The starting design is a 125-residue nanobody directed at an HPt domain-containing protein from Cyclobacteriaceae. It sits against a largely helical surface, mainly through its third binding loop, CDR3. All complexes described here are computer models, and all binding outcomes are predictions drawn from them.

Target: MFKYLDREKIFHFFEEEEMVSEMLGLILATNIRELKNLKSIYDSGDYERLRKTCHKSKPTMLYLGSTYLRDELEQVERNIPEKFEDLYPPFLDKIAELEAEIGDFLREISNE

Starting design: DVQLVESGGGLVQPGGSLRLSCAASGRTFSTSSMGWFRQAPGKAREFVVAINWRGRTKDAVSLEGRFTISRDNAKNTVYLQINSLRPEDTAVYYCASTEFPPGVRAEGEELYAYWGQGTLVTVSS

Co-folded model of the target and the binder:
């Protein structure tokens, strides 16, 4: 049972099992990796890049079936730079949980 | 990552036709879904049409089939053909793109990662 992922939504958006597997792999290698690196962007002072990185990842949360994480990410985005350091650490913990769930899901569809 | 630039807007008479273009730059065009949205003065932005990466389309039912989307993957361009223009079609028209290819034609603006700055279409009354 997943806390963040929604199997029905994922298959609704990506349809076939092979497509699902490929896209989840890309999400891990791109969006998830980028979201785990937001603090580095924040520390560099490039707040426009930080906002854009948050913004482009919000639809991905919807494809995964997590309106909750999409809304959390929106709160992080809307509060750059003033509240980023307060909001980001708990969000990052949830992203780590999501990453683990994606890994578990990929193993499930591999194993039948 | 992806930039979208709309063009082709302008002043047209009721009953006329217009073709808008959206030039995309970046790596995701051929594997993305593309959409057109519009925003009339003082109104929320609304869905017009979308096309998925396989060329399947969906339009807003209220627009009665007057809006046709097409894509040219070789030119990284989507088009919006607007026929039988009415004064209520006056709006800024926005092109939008997804980052990953959903299999469905995405109607909700929240499903699109990249947006152009828009092109104005004015239909004289």
């Amino acid at each position: 049972m997943f806390k963040y992922l929604d199997r029905e939504k994922i298959f609704h958006f990506f349809e076939e099992e092979e497509m699902v597997s490929e896209m989840l792999g890309l999400i891990l290698a791109t969006n998830i990796r980028e979201l785990k690196n937001l603090k580095s962007i924040y520390d560099s002072g490039d707040y426009e890049r930080l906002r854009k990185t948050c913004h482009k990842s919000k639809p991905t949360m919807l494809y995964l079936g997590s309106t909750y994480l999409r809304d959390e990410l929106e709160q992080v985005e809307r509060n750059i730079p003033e509240k980023f350091e307060d909001l980001y650490p708990p969000f990052l913990d949830k992203i780590a949980e999501l990453e683990a769930e994606i890994g578990d899901f990929l193993r499930e569809i591999s194993n039948e | 990552d992806v930039q979208l630039v709309e063009s082709g807007g302008g002043l047209v008479q009721p009953g006329g036709s217009l073709r808008l273009s959206c030039a995309a730059s970046g790596r995701t065009f051929s594997t993305s879904s593309m959409g057109w949205f519009r925003q009339a003065p003082g109104k929320a932005r609304e869905f017009v049409v979308a096309i998925n990466w396989r060329g399947r389309t969906k339009d807003a039912v209220s627009l009665e089939g007057r809006f046709t989307i097409s894509r040219d993957n070789a030119k990284n361009t989507v088009y919006l053909q607007i026929n039988s223009l009415r004064p209520e079609d006056t709006a800024v028209y926005y092109c939008a793109s997804t980052e990953f290819p959903p299999g469905v034609r995405a109607e909700g603006e929240e499903l699109y990662a990249y947006w152009g700055q828009g092109t104005l279409v004015t239909v004289s009354s």

Residues are numbered sequentially along each chain, without an antibody numbering scheme. The binder's Phe100 lies among the target's Phe14, Met23, Leu26, Ile27, Asn31, Thr60 and Tyr63. Its Leu111 rests against target Phe13, Leu62 and Tyr63, and its Gly103 forms a backbone hydrogen bond with Phe13. Outside CDR3, binder Trp53 touches target Met19, and binder Asp1 pairs with target Lys56.

## Trial 1

Glycine 103 to arginine with leucine 111 to histidine, versus the starting design: predicted to be far weaker. The variant cannot be placed reliably on the target, so its contacts are unknown. Arginine may disturb the CDR3 backbone beside target Phe13, and polar histidine may suit leucine's hydrophobic site poorly.

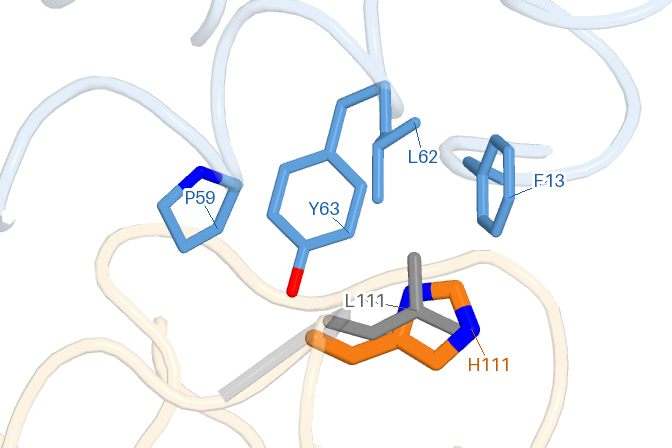
Leucine 111 to histidine near target Phe13, Leu62 and Tyr63, with the old side chain gray, the new one orange and target residues blue. Only one of the repeated predictions is pictured each time, with dashes for its possible hydrogen bonds; the discussion ignores those that don't recur across predictions.

## Trial 2

With glutamate 107 to phenylalanine, predicted affinity is lower than the starting design's. Neither side chain at this CDR3 position holds a target contact, so the effect is probably indirect. Binder Phe100 loses target Phe14 and Tyr63, and the Asp1 salt bridge disappears. New contacts elsewhere, including binder Arg54 with target Glu22, apparently do not compensate.

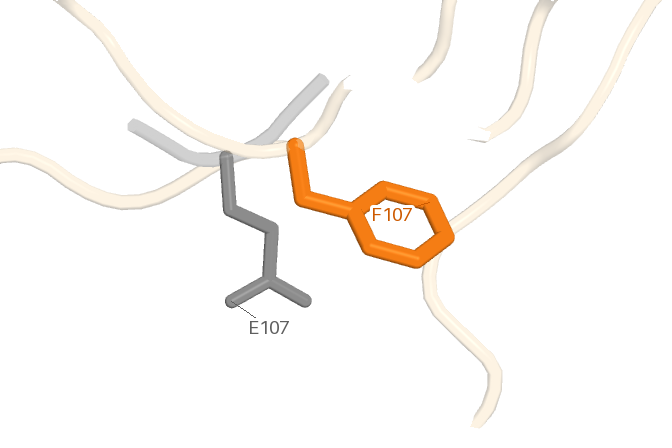
Glutamate 107 to phenylalanine, with no target residue close enough to draw.

## Trial 3

Threonine 31 to aspartate, serine 33 to alanine, proline 101 to serine and glutamate 109 to proline together are predicted to bind more tightly. Positions 31 and 33 in CDR1 and 109 in CDR3 have no stable target contact. Position 101 trades target Met23 for Tyr63 and a hydrogen bond to the Phe13 backbone, which proline cannot donate. That may help, although it is not isolated. This variant becomes the running best.

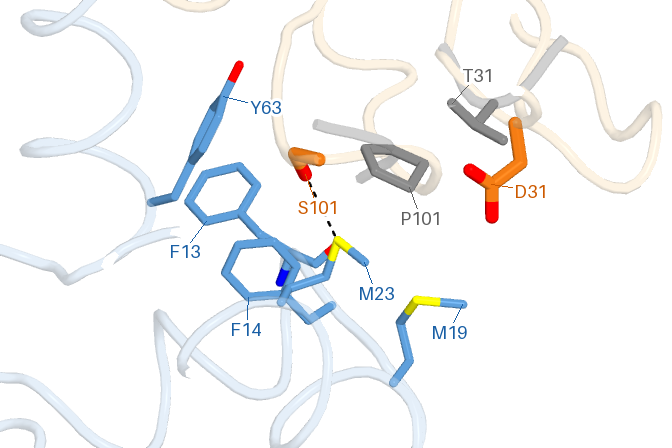
Proline 101 to serine and threonine 31 to aspartate, with target Phe13, Met23 and Tyr63.

## Trial 4

For arginine 54 to aspartate, threonine 98 to alanine, proline 102 to valine and glutamate 110 to aspartate, modeled binding strength grows. Position 102 moves from target Met19 to Phe14 and Tyr63, plausible partners for a branched hydrophobic side chain. Binder Ser101 now meets target Met19 and Met23, and binder Glu99 hydrogen-bonds to target Asn31. Positions 98 and 110 keep their contacts, while binder positions 1 and 54 lose salt bridges. All four substitutions carry forward.

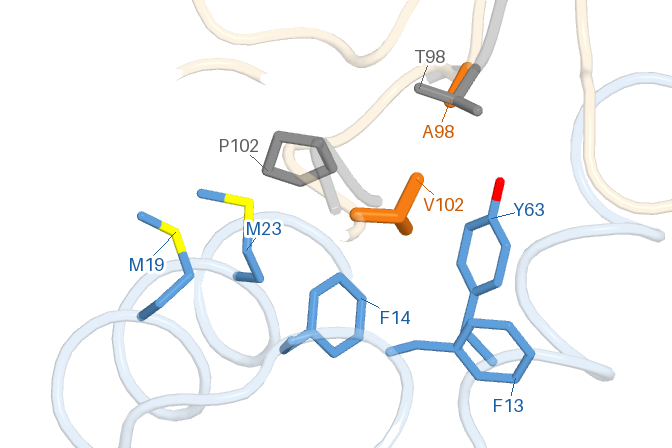
Proline 102 to valine and threonine 98 to alanine, with target Phe14, Met19 and Tyr63.

## Trial 5

Aspartate 110 to glutamate versus the running best: about equivalent in prediction. Both acids lie against target Leu62, so the extra methylene seems to add little. Aspartate stays.

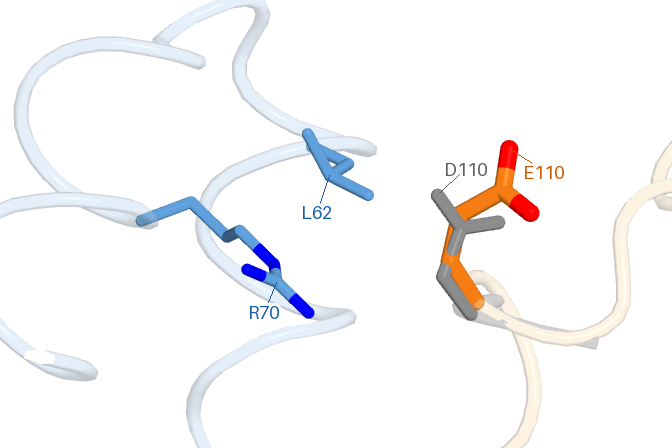
Aspartate 110 to glutamate beside target Leu62 and Arg70.

## Trial 6

The serine 101 to glycine variant's computed affinity is about the same as the running best's. Contact with target Met19 and Met23 dwindles to a graze of Phe14 and Met23, and binder Glu99 loses its bonds to target Asn31 and Lys56. These interactions appear dispensable here, but serine is retained.

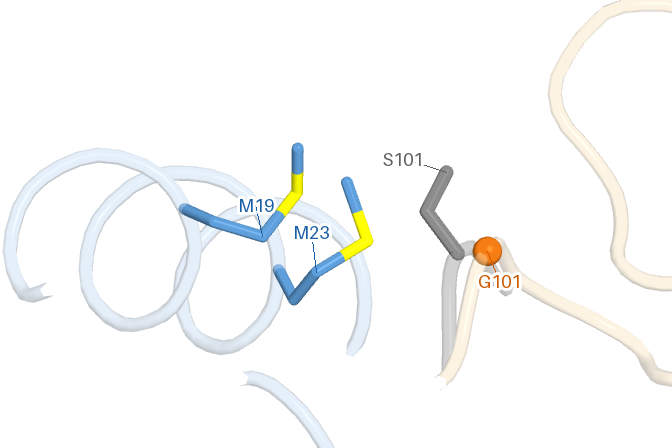
Serine 101 to glycine beside target Met19 and Met23.

## Trial 7

Aspartate 54 to arginine is probably tighter than the running best, according to the model. Aspartate at this CDR2 position has no steady partner, whereas arginine restores a salt bridge to Glu16 in an acidic target loop. Charge complementarity likely explains the gain, which comes although binder Phe100 loses target Tyr63. Arginine is kept, and trial 4 seems to have improved despite removing it.

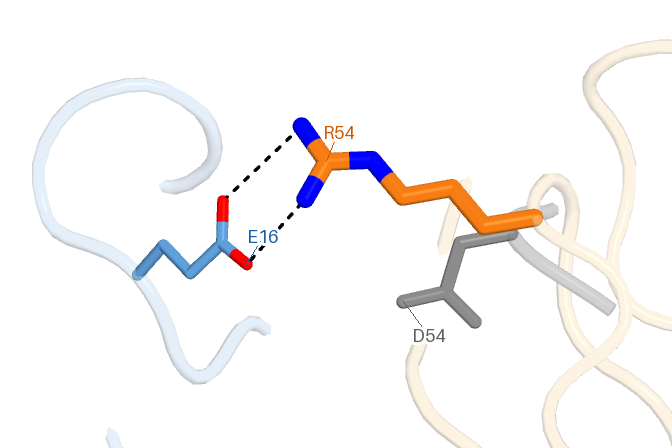
Aspartate 54 to arginine beside target Glu16.

## Trial 8

For aspartate 110 to glutamate, now alongside Arg54, predicted binding strength holds roughly steady. Contact with target Leu62 persists, and a salt bridge from binder Arg56 to target Glu15 is lost without evident cost. Aspartate again stays.

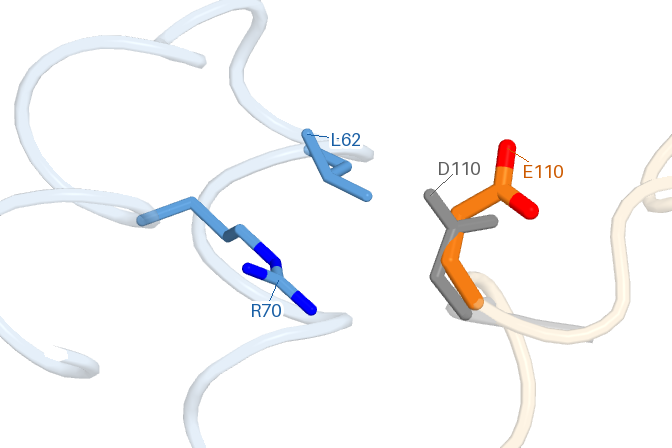
Aspartate 110 to glutamate with target Leu62 and Arg70.

## Trial 9

Phenylalanine 100 to isoleucine, valine 102 to isoleucine, arginine 105 to tyrosine and tyrosine 114 to phenylalanine, versus the running best: far weaker in prediction. Ile100 gives up target Met23 and Asn31 for Phe14 and Tyr63. Tyr105 loses arginine's hold on target His12, including a hydrogen bond to its backbone. Contacts at 102 and 114 are unchanged, making 100 and 105 the likelier causes.

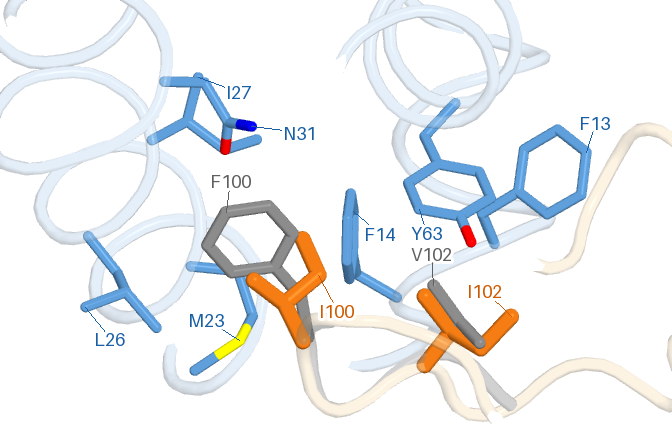
Phenylalanine 100 and valine 102 to isoleucine, with target Phe14, Met23, Asn31 and Tyr63.

## Trial 10

With alanine 98 to threonine and alanine 106 to valine, computed affinity is higher than the running best's. Before and after, these CDR3 positions only brush target Tyr63 and Phe13, respectively, and binder Arg56 loses its bridge to target Glu15. The contacts do not explain the gain, though branched side chains might steady the loop. Both carry forward.

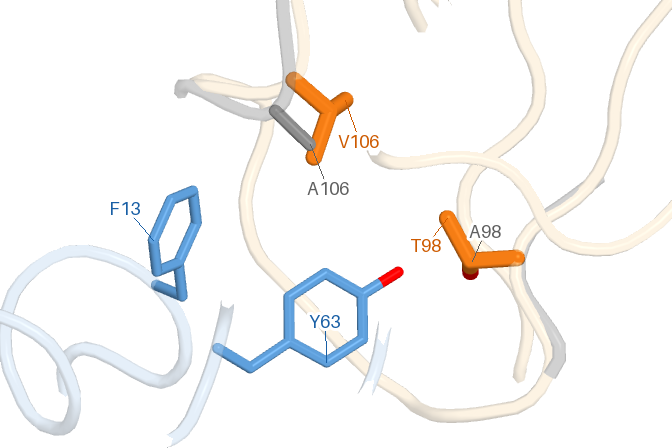
Alanine 98 to threonine and alanine 106 to valine, with target Phe13 and Tyr63.

## Trial 11

Phenylalanine 100 to isoleucine, aspartate 110 to serine, tyrosine 112 to alanine and tyrosine 114 to glutamine together are predicted to bind far more loosely. No dependable binding arrangement emerges. Three aromatic rings leave CDR3 at once, which may remove both support for the loop and packing against the target, including Tyr114's contact with target Lys56.

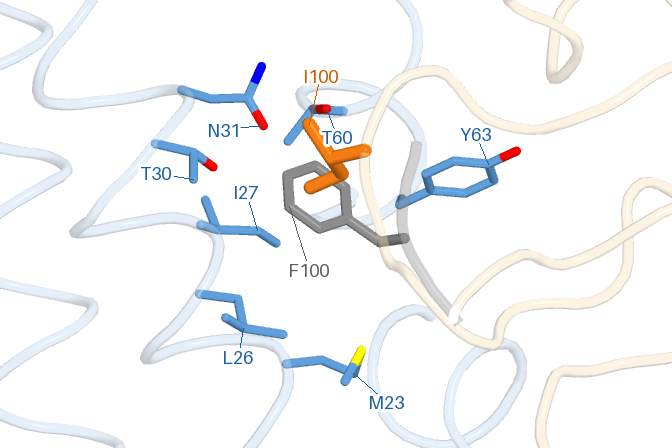
Phenylalanine 100 to isoleucine among target Met23, Leu26, Ile27 and Asn31.

## Trial 12

For aspartate 110 to alanine with tyrosine 114 to phenylalanine, modeled binding strength is essentially unchanged. Ala110 only skims target Pro59, Leu62 and Arg70, binder Phe100 loses target Thr60, and Phe114 still rests on target Lys56. Neither the acid nor the hydroxyl appears essential. The running best stands.

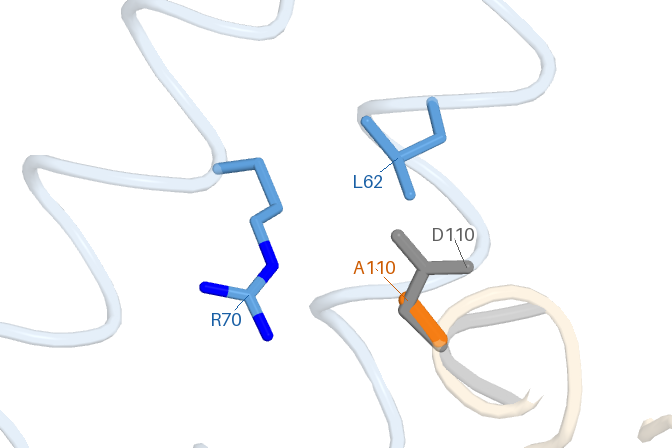
Aspartate 110 to alanine beside target Leu62 and Arg70.

## Trial 13

Arginine 105 to tyrosine with leucine 111 to methionine, versus the running best: predicted to be weaker. Methionine preserves leucine's contacts, but tyrosine again abandons target His12, making it the likelier cause. Binder Val104 gains target His12 and Phe13, while Ser101 loses target Met19 and Val102 loses target Phe14.

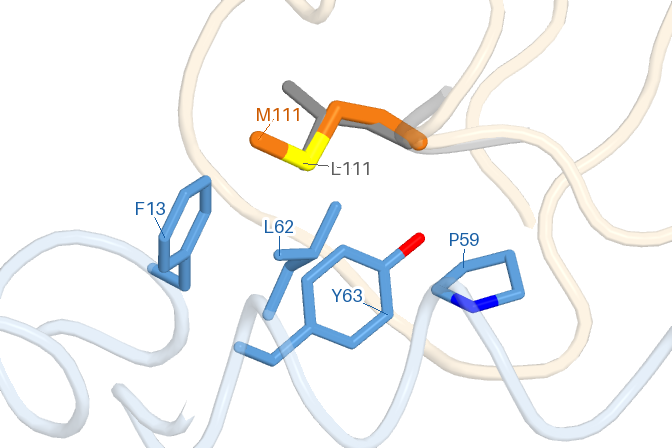
Leucine 111 to methionine among target Phe13, Leu62 and Tyr63.

## Trial 14

With phenylalanine 100 to tryptophan, arginine 105 to serine, tyrosine 112 to phenylalanine and tyrosine 114 to lysine, predicted affinity is far lower. Trp100 reaches more of the target and hydrogen-bonds to its Thr60, so added contacts do not guarantee improvement. Ser105 touches target His12 without the backbone bond, and Phe112 remains peripheral. Lys114 loses target Lys56, possibly through charge repulsion.

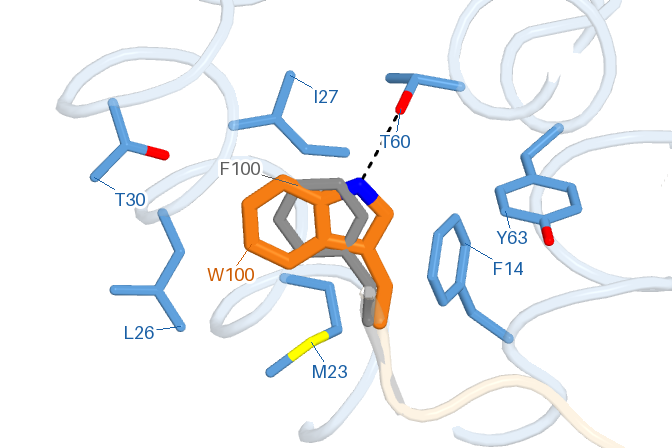
Phenylalanine 100 to tryptophan among target Phe14, Met23, Thr60 and Tyr63.

## Trial 15

Aspartate 31 to threonine, serine 101 to alanine, valine 106 to glycine and aspartate 110 to glutamate together are probably looser than the running best in the model. Ala101 loses target Met19, Gly106 loses its slight contact with target Phe13, and Thr31 remains without a partner. Since glutamate at 110 and glycine at 101 were tolerated earlier, added flexibility at 106 is a plausible cause, though position 31 cannot be excluded.

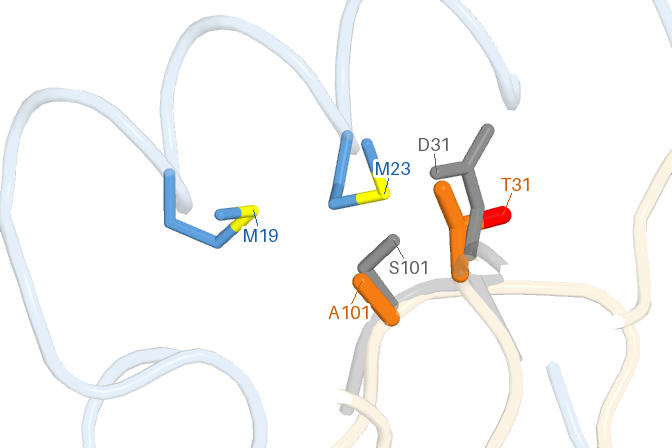
Serine 101 to alanine and aspartate 31 to threonine, with target Met19 and Met23.

## Trial 16

For glutamate 99 to glutamine, valine 102 to isoleucine, aspartate 110 to methionine and leucine 111 to isoleucine, computed binding strength shrinks. Gln99 escapes the like charge of target Glu34 but forfeits the bridge to target Lys56. Ile102 keeps valine's partners, and Met110 shifts to target Arg70. Ile111 retains target Tyr63 but loses Phe13 and Leu62, suggesting that branching nearer the backbone fits this site poorly.

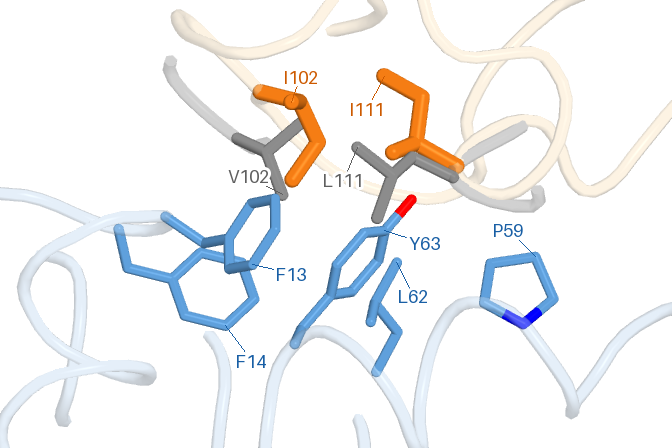
Leucine 111 and valine 102 to isoleucine, with target Phe13, Phe14, Leu62 and Tyr63.

## Trial 17

Phenylalanine 100 to isoleucine with arginine 105 to aspartate, versus the running best: weaker in prediction. Ile100 exchanges target Asn31 and Thr60 for Phe14 and Tyr63. Asp105 hydrogen-bonds to target His12, but no longer to its backbone, and binder Ser101 loses both target methionines. Either substitution could be responsible.

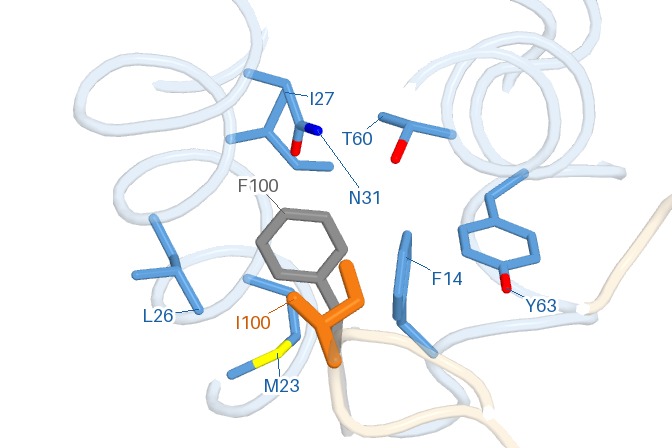
Phenylalanine 100 to isoleucine among target Phe14, Asn31, Thr60 and Tyr63.

## What the predictions favor

The best design comes from trial 10. It has a confidently modeled interface and is predicted to bind far better than the start, from which it differs by Asp31, Ala33, Ser101, Val102, Val106, Pro109 and Asp110.

Final design: DVQLVESGGGLVQPGGSLRLSCAASGRTFSDSAMGWFRQAPGKAREFVVAINWRGRTKDAVSLEGRFTISRDNAKNTVYLQINSLRPEDTAVYYCASTEFSVGVRVEGPDLYAYWGQGTLVTVSS

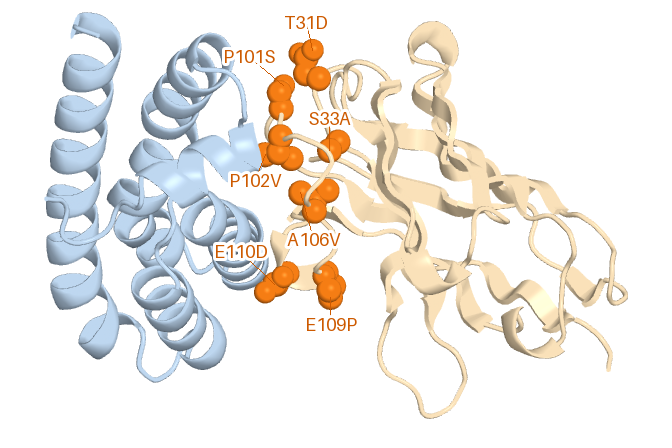
The final complex, with the target pale blue, the binder pale orange and side chains that differ from the start as orange spheres.

The predictions favor a CDR3 that covers the target's hydrophobic helical surface. Binder Phe100 fills the site around target Met23, Leu26 and Ile27, while Val102 and Leu111 meet the patch around target Phe13 and Tyr63. Gly103 and Arg105 hydrogen-bond to the target backbone at Phe13 and His12. Every variant replacing Phe100, Gly103, Arg105 or Leu111 fares worse, although none changes one of them alone.

At the edge, the clearest predicted preference is for arginine over aspartate at binder position 54, opposite target Glu16. Position 101 accepts serine or glycine, 110 accepts either acid or alanine, and 114 accepts tyrosine or phenylalanine against target Lys56. Thr98 and Val106 are favored as a pair. The models argue against phenylalanine at 107 and, less directly, against resizing Phe100, giving up Arg105's backbone bond, placing a polar residue at 111 or stripping aromatic rings from CDR3.